Biochemist: The target is a phage head closure protein from Eubacteriales: MRCNVGKLNKRITFTAYTETINDIGQITLSEEPIKTVWANIMPIRGFEQTLEERLRPETVYRVLTRYHKGITPDMKIKYKDRLLHITEIINVDEGDFALEITATSKEIKDGKE

The starting minibinder is: SEEDEEDERLDDLLYLIREAIEKGDYRLAIRYMLILIRNFSRKWALYIMIWIILFYEEVKAQQ

Folding the sequences together gives this model.
Amino acid sequence: MRCNVGKLNKRITFTAYTETINDIGQITLSEEPIKTVWANIMPIRGFEQTLEERLRPETVYRVLTRYHKGITPDMKIKYKDRLLHITEIINVDEGDFALEITATSKEIKDGKE
Amino acid sequence: SEEDEEDERLDDLLYLIREAIEKGDYRLAIRYMLILIRNFSRKWALYIMIWIILFYEEVKAQQ
């Protein structure tokens, strides 16, 4: 029984929204891939909050990567068929060596139905 | 961007080195390390060697 918590053997893609102008002059938003890297990604157990989590379950992931310049919390992580929303990015020991990223499968939309 | 593409290539190379070491294929690992040294700056080579040493110590600790 071996735990591979430190292995960077999964592929993830950081994406960001970008504005594009189509043939009729409309501004559209699309998610564009920024960079695809090797990562460790695991669901986090024990993230329990209020009783309301039963109504809208979410999965929280811990993502570990090598340090990558320019990664910001407004980006998304594409992993397999999932799009994860970044909630926190930690530069481990502030050493520019590794990133620890917390991301969730649940999307939060401000001011929209 | 060209900077992101170079970073992706470096990331892939590091993965290949680590995987070769984990499988015990040290000749392959050395070959990839030589590619690293020839194609990337000395600053990145030093950073990467530190990363490889840390991985090696993690493997030894699991024995």
């Amino acid at each position: 029984m071996r735990c591979n918590v430190g292995k960077l053997n999964k592929r993830i893609t950081f994406t960001a929204y970008t504005e594009t102008i189509n043939d009729i002059g409309q501004i559209t938003l699309s998610e564009e891939p920024i960079k695809t890297v090797w990562a460790n990604i695991m669901p986090i157990r024990g993230f329990e909050q209020t009783l309301e989590e039963r109504l809208r379950p979410e999965t929280v992931y811990r993502v570990l990567t090598r340090y990558h310049k320019g990664i910001t919390p407004d980006m998304k992580i594409k992993y397999k068929d999932r799009l994860l929303h970044i909630t926190e990015i930690i530069n481990v020991d502030e050493g520019d060596f590794a990133l620890e990223i917390t991301a969730t499968s649940k999307e939060i939309k401000d001011g929209k139905e | 961007s060209e900077e992101d593409e170079e970073d992706e290539r470096l990331d892939d190379l590091l993965y290949l080195i680590r995987e070769a070491i984990e499988k015990g294929d040290y000749r392959l690992a050395i070959r990839y390390m030589l590619i690293l040294i020839r194609n990337f700056s000395r600053k990145w080579a030093l950073y990467i060697m530190i990363w490889i040493i840390l991985f090696y110590e993690e493997v030894k600790a699991q024995q």

Structural biologist: Every structure and outcome here is a computed prediction, untested by experiment.

Biochemist: The first step puts threonine in place of binder Leu10, which touches target Arg66, and tyrosine in place of Asp12, which bonds to target Arg11 and Trp38. Gain, loss or no change?

Structural biologist: A large predicted loss, with no reliable binding pose. Shrinking a hydrophobic contact and removing a salt bridge could both contribute. Only gains carry forward, so the starting design remains the parent sequence.

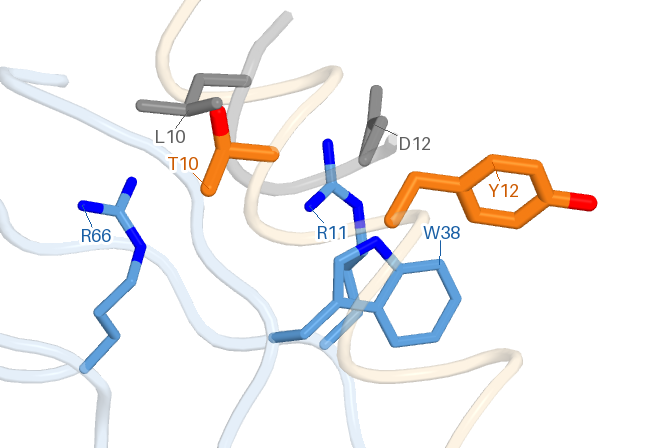
Tyrosine in place of Asp12 and threonine in place of Leu10, with old side chains gray, new ones orange, and target Arg11, Trp38 and Arg66 blue. In every panel, a dashed line is a polar contact in that particular model; the text follows the consensus of the predictions, so the two can differ.

Biochemist: Would tyrosine in place of both Leu10 and Arg18, which touch target Arg66 and Leu8 respectively, hurt how the binder sticks?

Structural biologist: Yes, it's predicted to hurt badly. No convincing complex forms, perhaps because rigid rings fit poorly where more flexible chains sit.

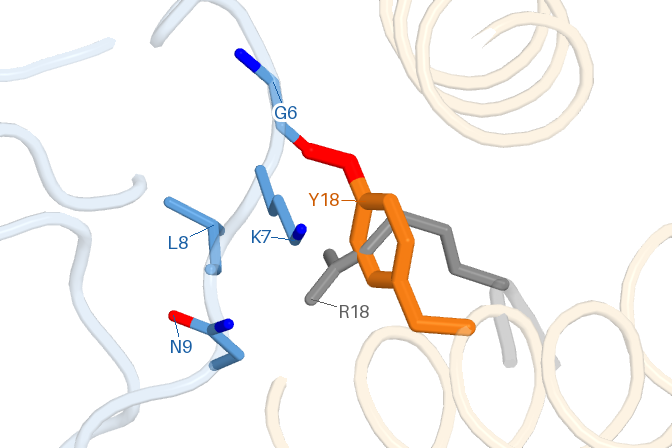
Tyrosine in place of Arg18, with target Gly6, Lys7, Leu8 and Asn9.

Biochemist: Binder Asp7 bonds to target Lys35, Arg66 and His68, while binder Tyr47 meets target Asp96 and Phe97. With leucine in place of Asp7 and alanine in place of Tyr47, does it bind more or less avidly?

Structural biologist: Far less avidly, the prediction says, and its placement becomes uncertain. Leucine cannot form salt bridges and alanine has no ring, so either may be responsible.

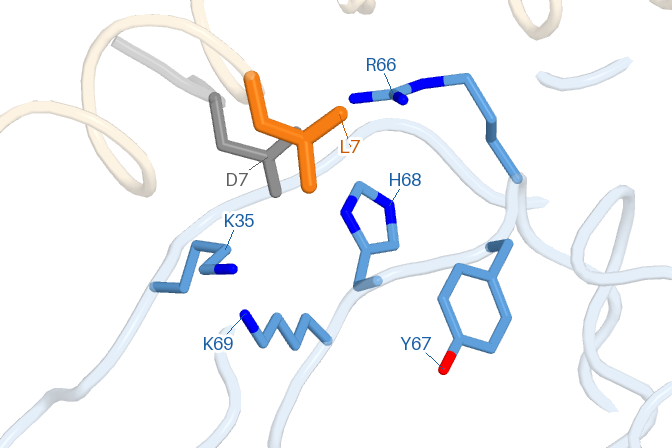
Leucine in place of Asp7, overlaid on the parent pose, with target Lys35, Arg66 and His68.

Biochemist: At those same contacts, give a verdict on tryptophan in place of Asp7 and valine in place of Tyr47: tighter, looser or the same?

Structural biologist: Much looser, as modelled, with no dependable pose. Again, the missing charge and tyrosine ring are plausible causes.

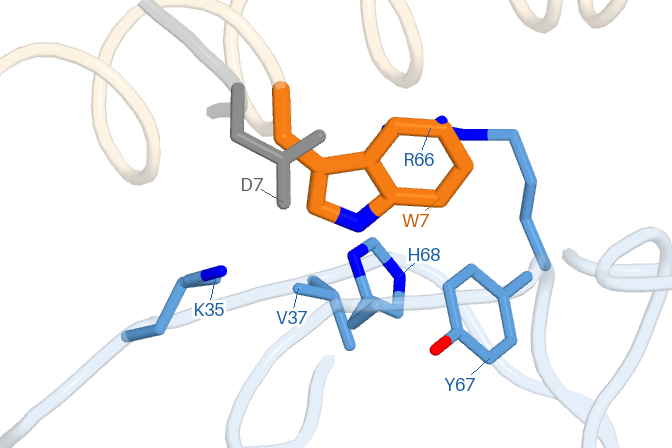
Tryptophan in place of Asp7, overlaid on the parent pose, with target Lys35, Val37 and Arg66.

Biochemist: Say what tryptophan in place of Asp7 does alongside valine in place of Glu22, which pairs with target Lys7.

Structural biologist: It greatly loosens the predicted interaction, leaving the pose unresolved. Both mutations remove acids facing basic target residues, which probably spoils the charge match.

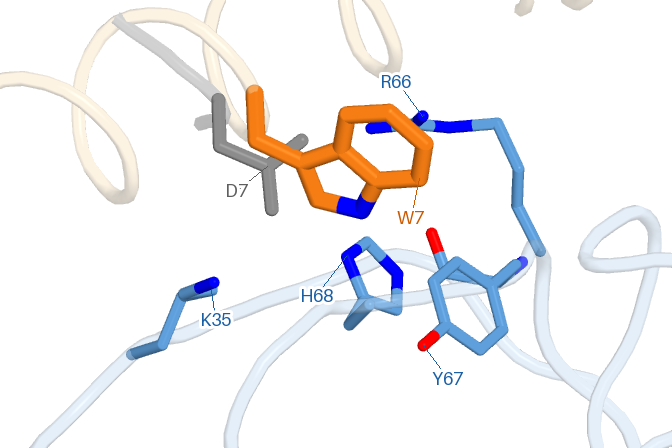
Tryptophan in place of Asp7, overlaid on the parent pose, with target Lys35, Arg66 and His68.

Biochemist: Would asparagine in place of Asp7 and tyrosine in place of Leu10, both neighbours of target Arg66, disrupt binding?

Structural biologist: Yes, predicted binding is severely disrupted, with no trustworthy pose. Asparagine keeps aspartate's shape, hinting that charge matters, but Tyr10 could also be at fault.

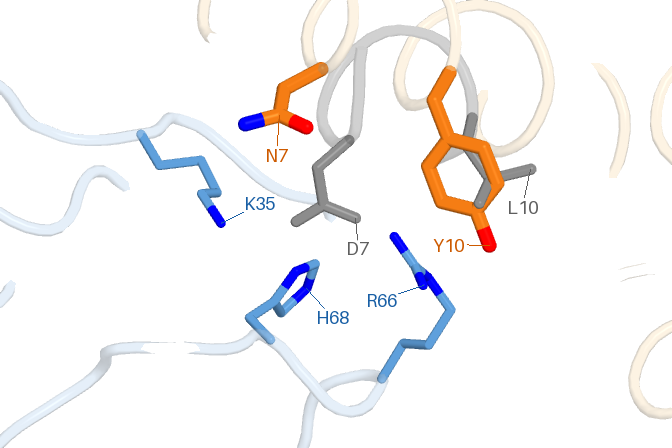
Asparagine in place of Asp7 and tyrosine in place of Leu10, overlaid on the parent pose, with target Lys35, Arg66 and His68.

Biochemist: Next is alanine in place of Glu8, which touches target Lys35 and Thr36, and arginine in place of Ile50, which has no steady contact. Gain, loss or no change?

Structural biologist: A predicted gain, so both enter the parent sequence. Ala8 gives up those contacts, but Arg50 lies against target Phe97, and binder Tyr47 gains a hydrogen bond to target Arg66. Arginine's flat, charged tip suits aromatic rings, which may help, though neither mutation is tested alone.

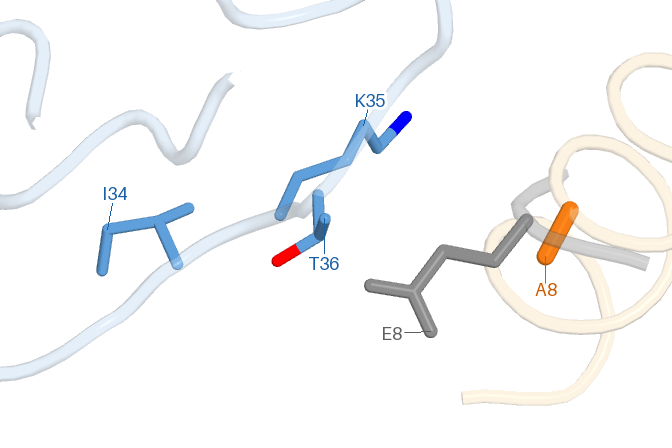
Alanine in place of Glu8, with target Ile34, Lys35 and Thr36.

Biochemist: In the binder's third helix, would methionine in place of Ile48, which lacks a steady contact, and alanine in place of Phe55, which touches target Gly6, hurt?

Structural biologist: No, they're predicted to help, and both carry forward. Met48 reaches target Arg66, while Ala55 still meets Gly6. Binder Tyr47 adds a hydrogen bond to the backbone of target Tyr67, and binder Trp51 reaches target Thr65. A flexible chain and a smaller one may together let the helix settle better.

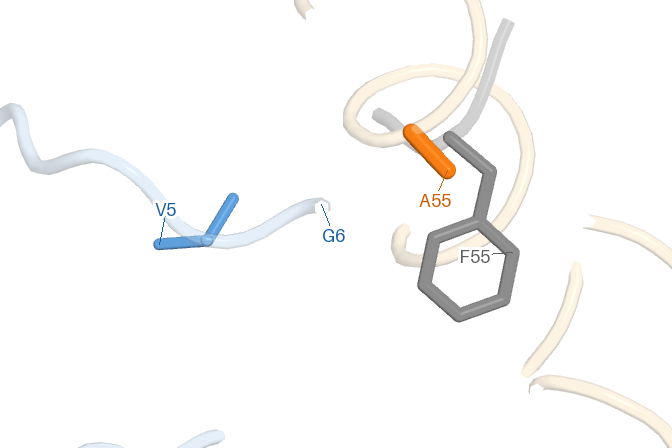
Alanine in place of Phe55, with target Val5 and Gly6.

Biochemist: Binder Tyr47 now engages target Arg66, Tyr67 and Phe97. With lysine in place of Tyr47, and tyrosine in place of Ala55 beside target Gly6, is binding more or less avid?

Structural biologist: Far less avid, by prediction. Lys47 only grazes target Asp96 and Phe97, while Tyr55 retains the Gly6 contact. Losing Tyr47's hydrogen bonds probably matters, and renewed bulk at 55 might too.

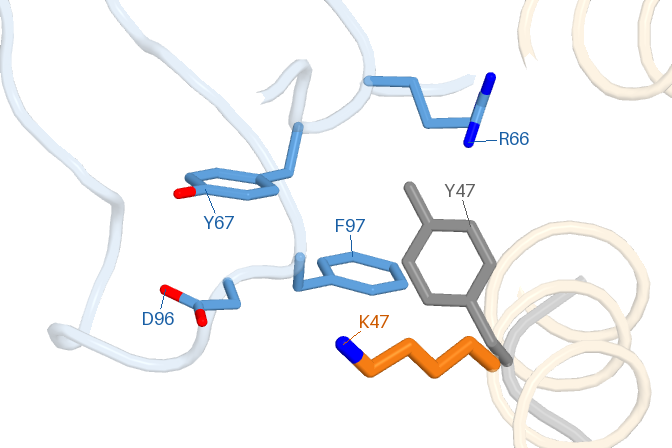
Lysine in place of Tyr47, with target Arg66, Tyr67, Asp96 and Phe97.

Biochemist: Binder Arg18 hydrogen-bonds to the backbone of target Gly6 and rests against target Lys7. Your verdict on isoleucine in place of Arg18, plus methionine in place of Ile30, off the interface?

Structural biologist: Looser, as computed. Ile18 just brushes Gly6, and Met30 makes no steady contact. Isoleucine's short side chain cannot supply that hydrogen bond, a likely cause.

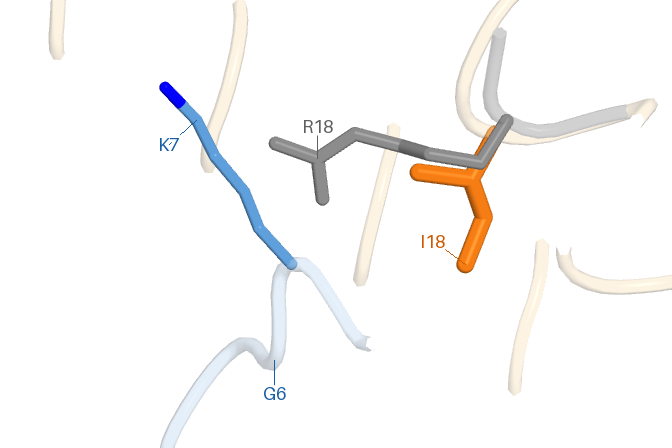
Isoleucine in place of Arg18, with target Gly6 and Lys7.

Biochemist: Say what happens with asparagine in place of Glu3, which has no steady contact, and isoleucine in place of Leu14, which leans on target Arg66.

Structural biologist: The modelled interaction loosens sharply. Asn3 stays unengaged, Ile14 hardly reaches Arg66, and binder Tyr47 loses its hydrogen bond to that arginine. Branching nearer the backbone may upset the packing there.

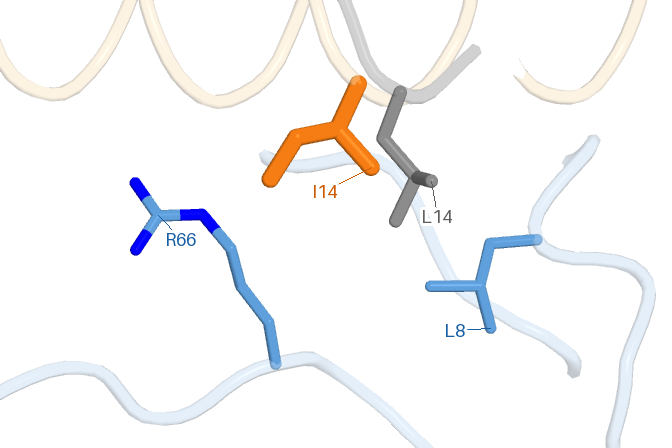
Isoleucine in place of Leu14, with target Leu8 and Arg66.

Biochemist: Would arginine in place of Tyr15, which lies against target Asn9 and Trp38, and glutamine in place of the noncontacting Glu57 disrupt binding?

Structural biologist: Yes, severe disruption is predicted, and no clear pose emerges. I suspect the lost aromatic packing against Trp38, though the mutations come together.

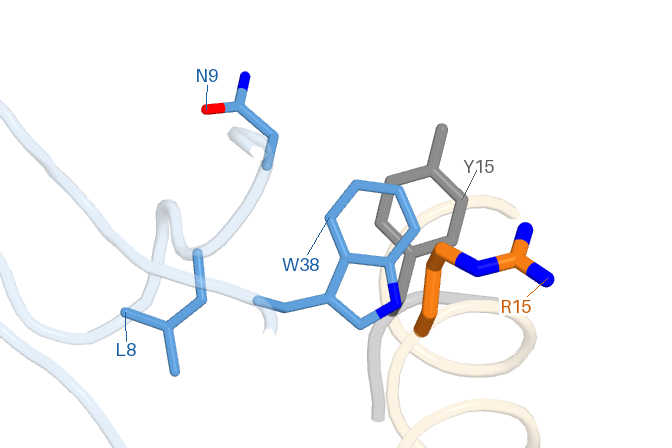
Arginine in place of Tyr15, overlaid on the parent pose, with target Leu8, Asn9 and Trp38.

Biochemist: Now take tyrosine in place of both that Glu57 and Gln62, which grazes target Asn4 and Lys7. Gain, loss or no change?

Structural biologist: Essentially no predicted change, so the parent sequence stays. Tyr57 finds no partner. Tyr62 meets target Arg2 and Cys3, but contacts with target Val5 and Gly6 are lost elsewhere, possibly cancelling the benefit.

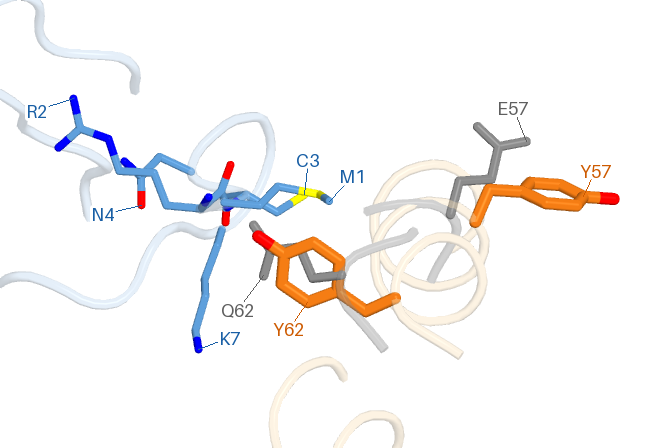
Tyrosine in place of Gln62 and Glu57, with target Arg2, Cys3, Asn4 and Lys7.

Biochemist: Would phenylalanine in place of Tyr47 and glycine in place of Arg50, both touching target Phe97, hurt?

Structural biologist: Yes, they're predicted to hurt greatly. The binder shifts, with Phe47 against target Val5 and Phe97 and Gly50 out of contact. The missing hydroxyl may unseat the ring, but glycine also removes packing and tends to weaken helices.

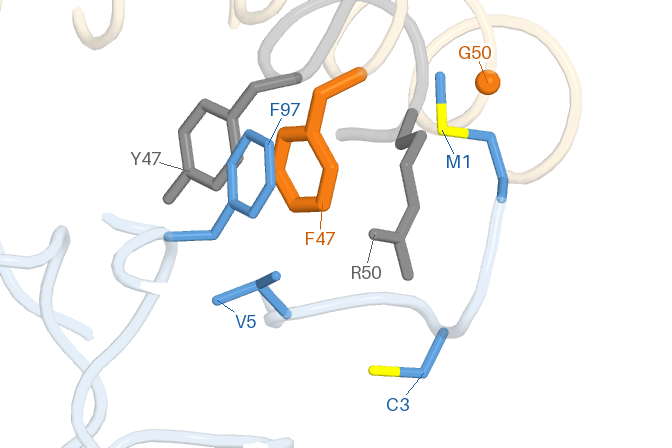
Phenylalanine in place of Tyr47 and glycine in place of Arg50, with the parent overlaid on the new pose beside target Val5 and Phe97.

Biochemist: Binder Glu58 touches target Asn4 and hydrogen-bonds to the backbone of target Gly6 and Lys7. After phenylalanine in place of Glu58, and leucine in place of Arg50 beside target Phe97, is binding more or less avid?

Structural biologist: Much less avid, as modelled, and the binder has no settled position. Phenylalanine's ring cannot replace those hydrogen bonds, and leucine offers Phe97 no positive charge, so either mutation could explain it.

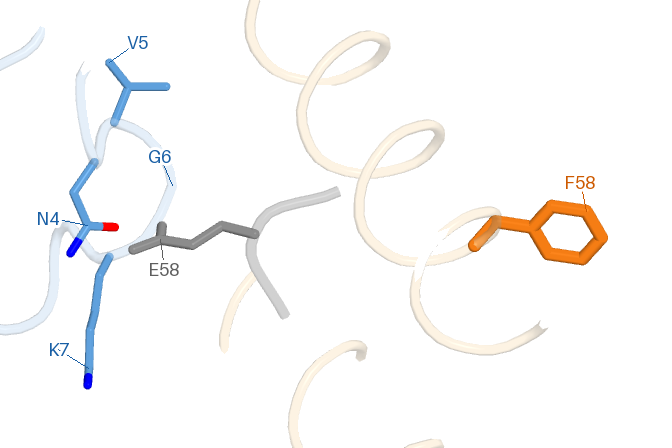
Phenylalanine in place of Glu58, overlaid on the parent pose, with target Asn4, Val5, Gly6 and Lys7.

Biochemist: Binder Trp51 nestles among target Val5, Leu8, Thr65, Arg66, Phe97 and Ala98, hydrogen-bonding to Phe97's backbone. Your verdict on phenylalanine in place of Trp51 and threonine in place of the unengaged Glu57?

Structural biologist: Far looser, by prediction. The pose moves, and neither new residue holds a contact. Phenylalanine lacks tryptophan's breadth and ring NH, so it probably cannot anchor this pocket.

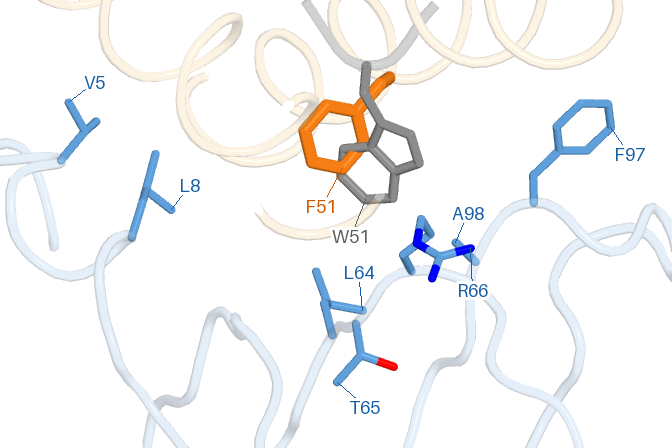
Phenylalanine in place of Trp51, with target Val5, Leu8, Arg66 and Phe97.

Biochemist: Say what isoleucine in place of Arg18, beside target Gly6 and Lys7, does together with phenylalanine in place of Leu54, which touches target Val5 and Phe97.

Structural biologist: It greatly loosens the computed interaction. Ile18 only skims the target loop. Phe54 meets target Leu64, Val92 and Phe97, but binder Tyr47 loses its hydrogen bond to target Arg66. The earlier step with Ile18 is predicted to cost less, so the larger ring may add to the damage.

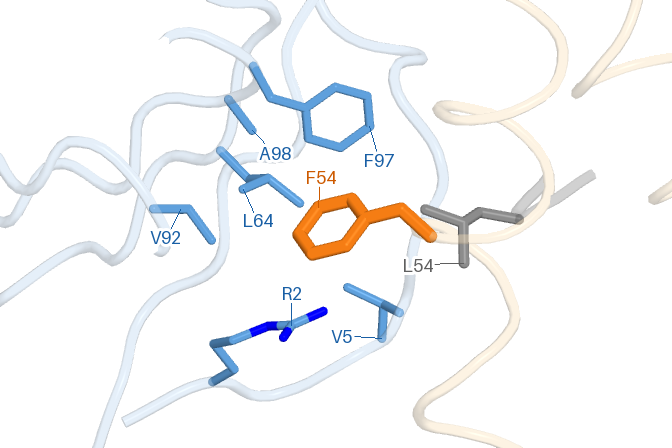
Phenylalanine in place of Leu54, with target Val5, Leu64, Val92 and Phe97.

Biochemist: Would threonine in place of the noncontacting Glu3 and leucine in place of Tyr15, which rests on target Asn9 and Trp38, disrupt binding?

Structural biologist: Yes, a large loss is expected. Thr3 stays out of contact, and Leu15 touches target Lys7 and Asn9 but not Trp38. That again suggests Trp38 favors an aromatic partner.

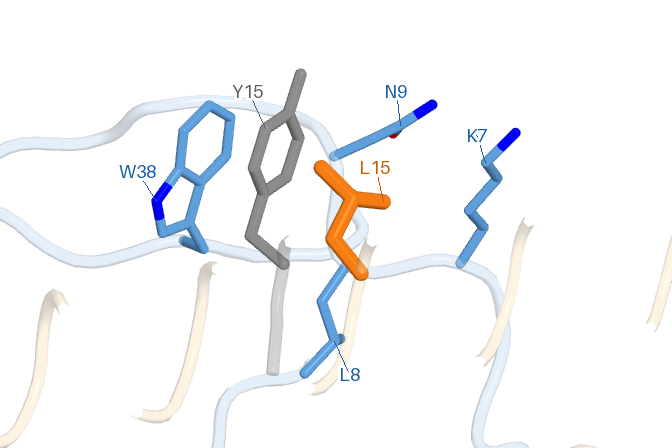
Leucine in place of Tyr15, with target Lys7, Leu8, Asn9 and Trp38.

Biochemist: Take tyrosine in place of Arg18, at target Gly6 and Lys7, and tryptophan in place of Tyr47, at target Arg66, Tyr67 and Phe97. Gain, loss or no change?

Structural biologist: A large predicted loss. Tyr18 keeps the hydrogen bond to Gly6, while Trp47 lies against target Phe97 and Ala98 without any of tyrosine's hydrogen bonds. Binder Arg50 and Trp51 also lose contacts, so position 47 seems the likelier cause.

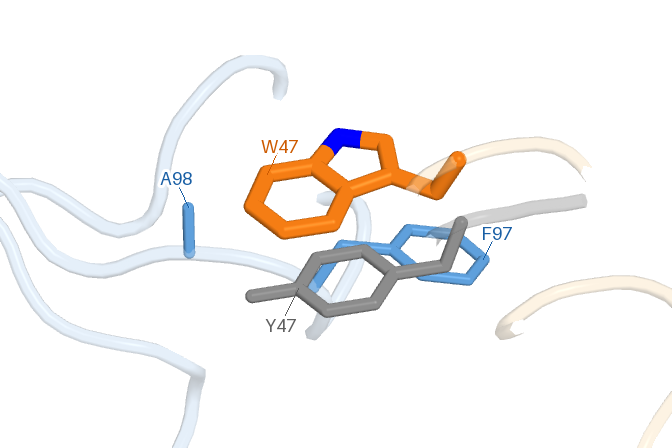
Tryptophan in place of Tyr47, with the parent overlaid on the new pose beside target Phe97 and Ala98.

Biochemist: Which design is best overall?

Structural biologist: The one with alanine in place of Glu8 and Phe55, methionine in place of Ile48 and arginine in place of Ile50. It is predicted to bind far better than the start, with a confidently modelled interface: SEEDEEDARLDDLLYLIREAIEKGDYRLAIRYMLILIRNFSRKWALYMMRWIILAYEEVKAQQ

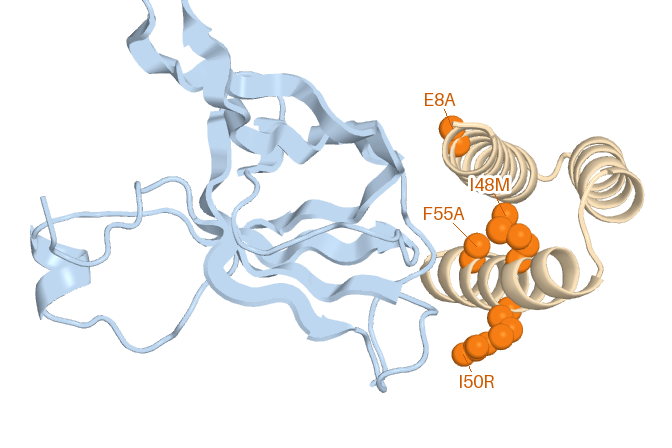
The whole final complex, with the target pale blue, the binder pale orange, and side chains that differ from the start as orange spheres.

Biochemist: What does this target want from a binder?

Structural biologist: The predictions favor two helices sharing the interface. On the binder's first, they favor acids at 7 and 11 facing target Arg66, Asp12 and an aromatic Tyr15 at target Trp38, leucine at 14, and arginine at 18 to reach the backbone of target Gly6. On the third, they favor Tyr47 and Trp51, rings that both pack and hydrogen-bond around target Arg66 and Phe97. Flexible Met48, positive Arg50, aliphatic Leu54 and small Ala55 surround them, and Glu58 bonds to the target's loop backbone.

The predictions disfavor removing the acid at 7, losing the ring at 15, exchanging Tyr47 or Trp51 even for other aromatics, and adding bulk at 10 or 54. Because every step pairs two mutations, each preference at a single position remains an inference.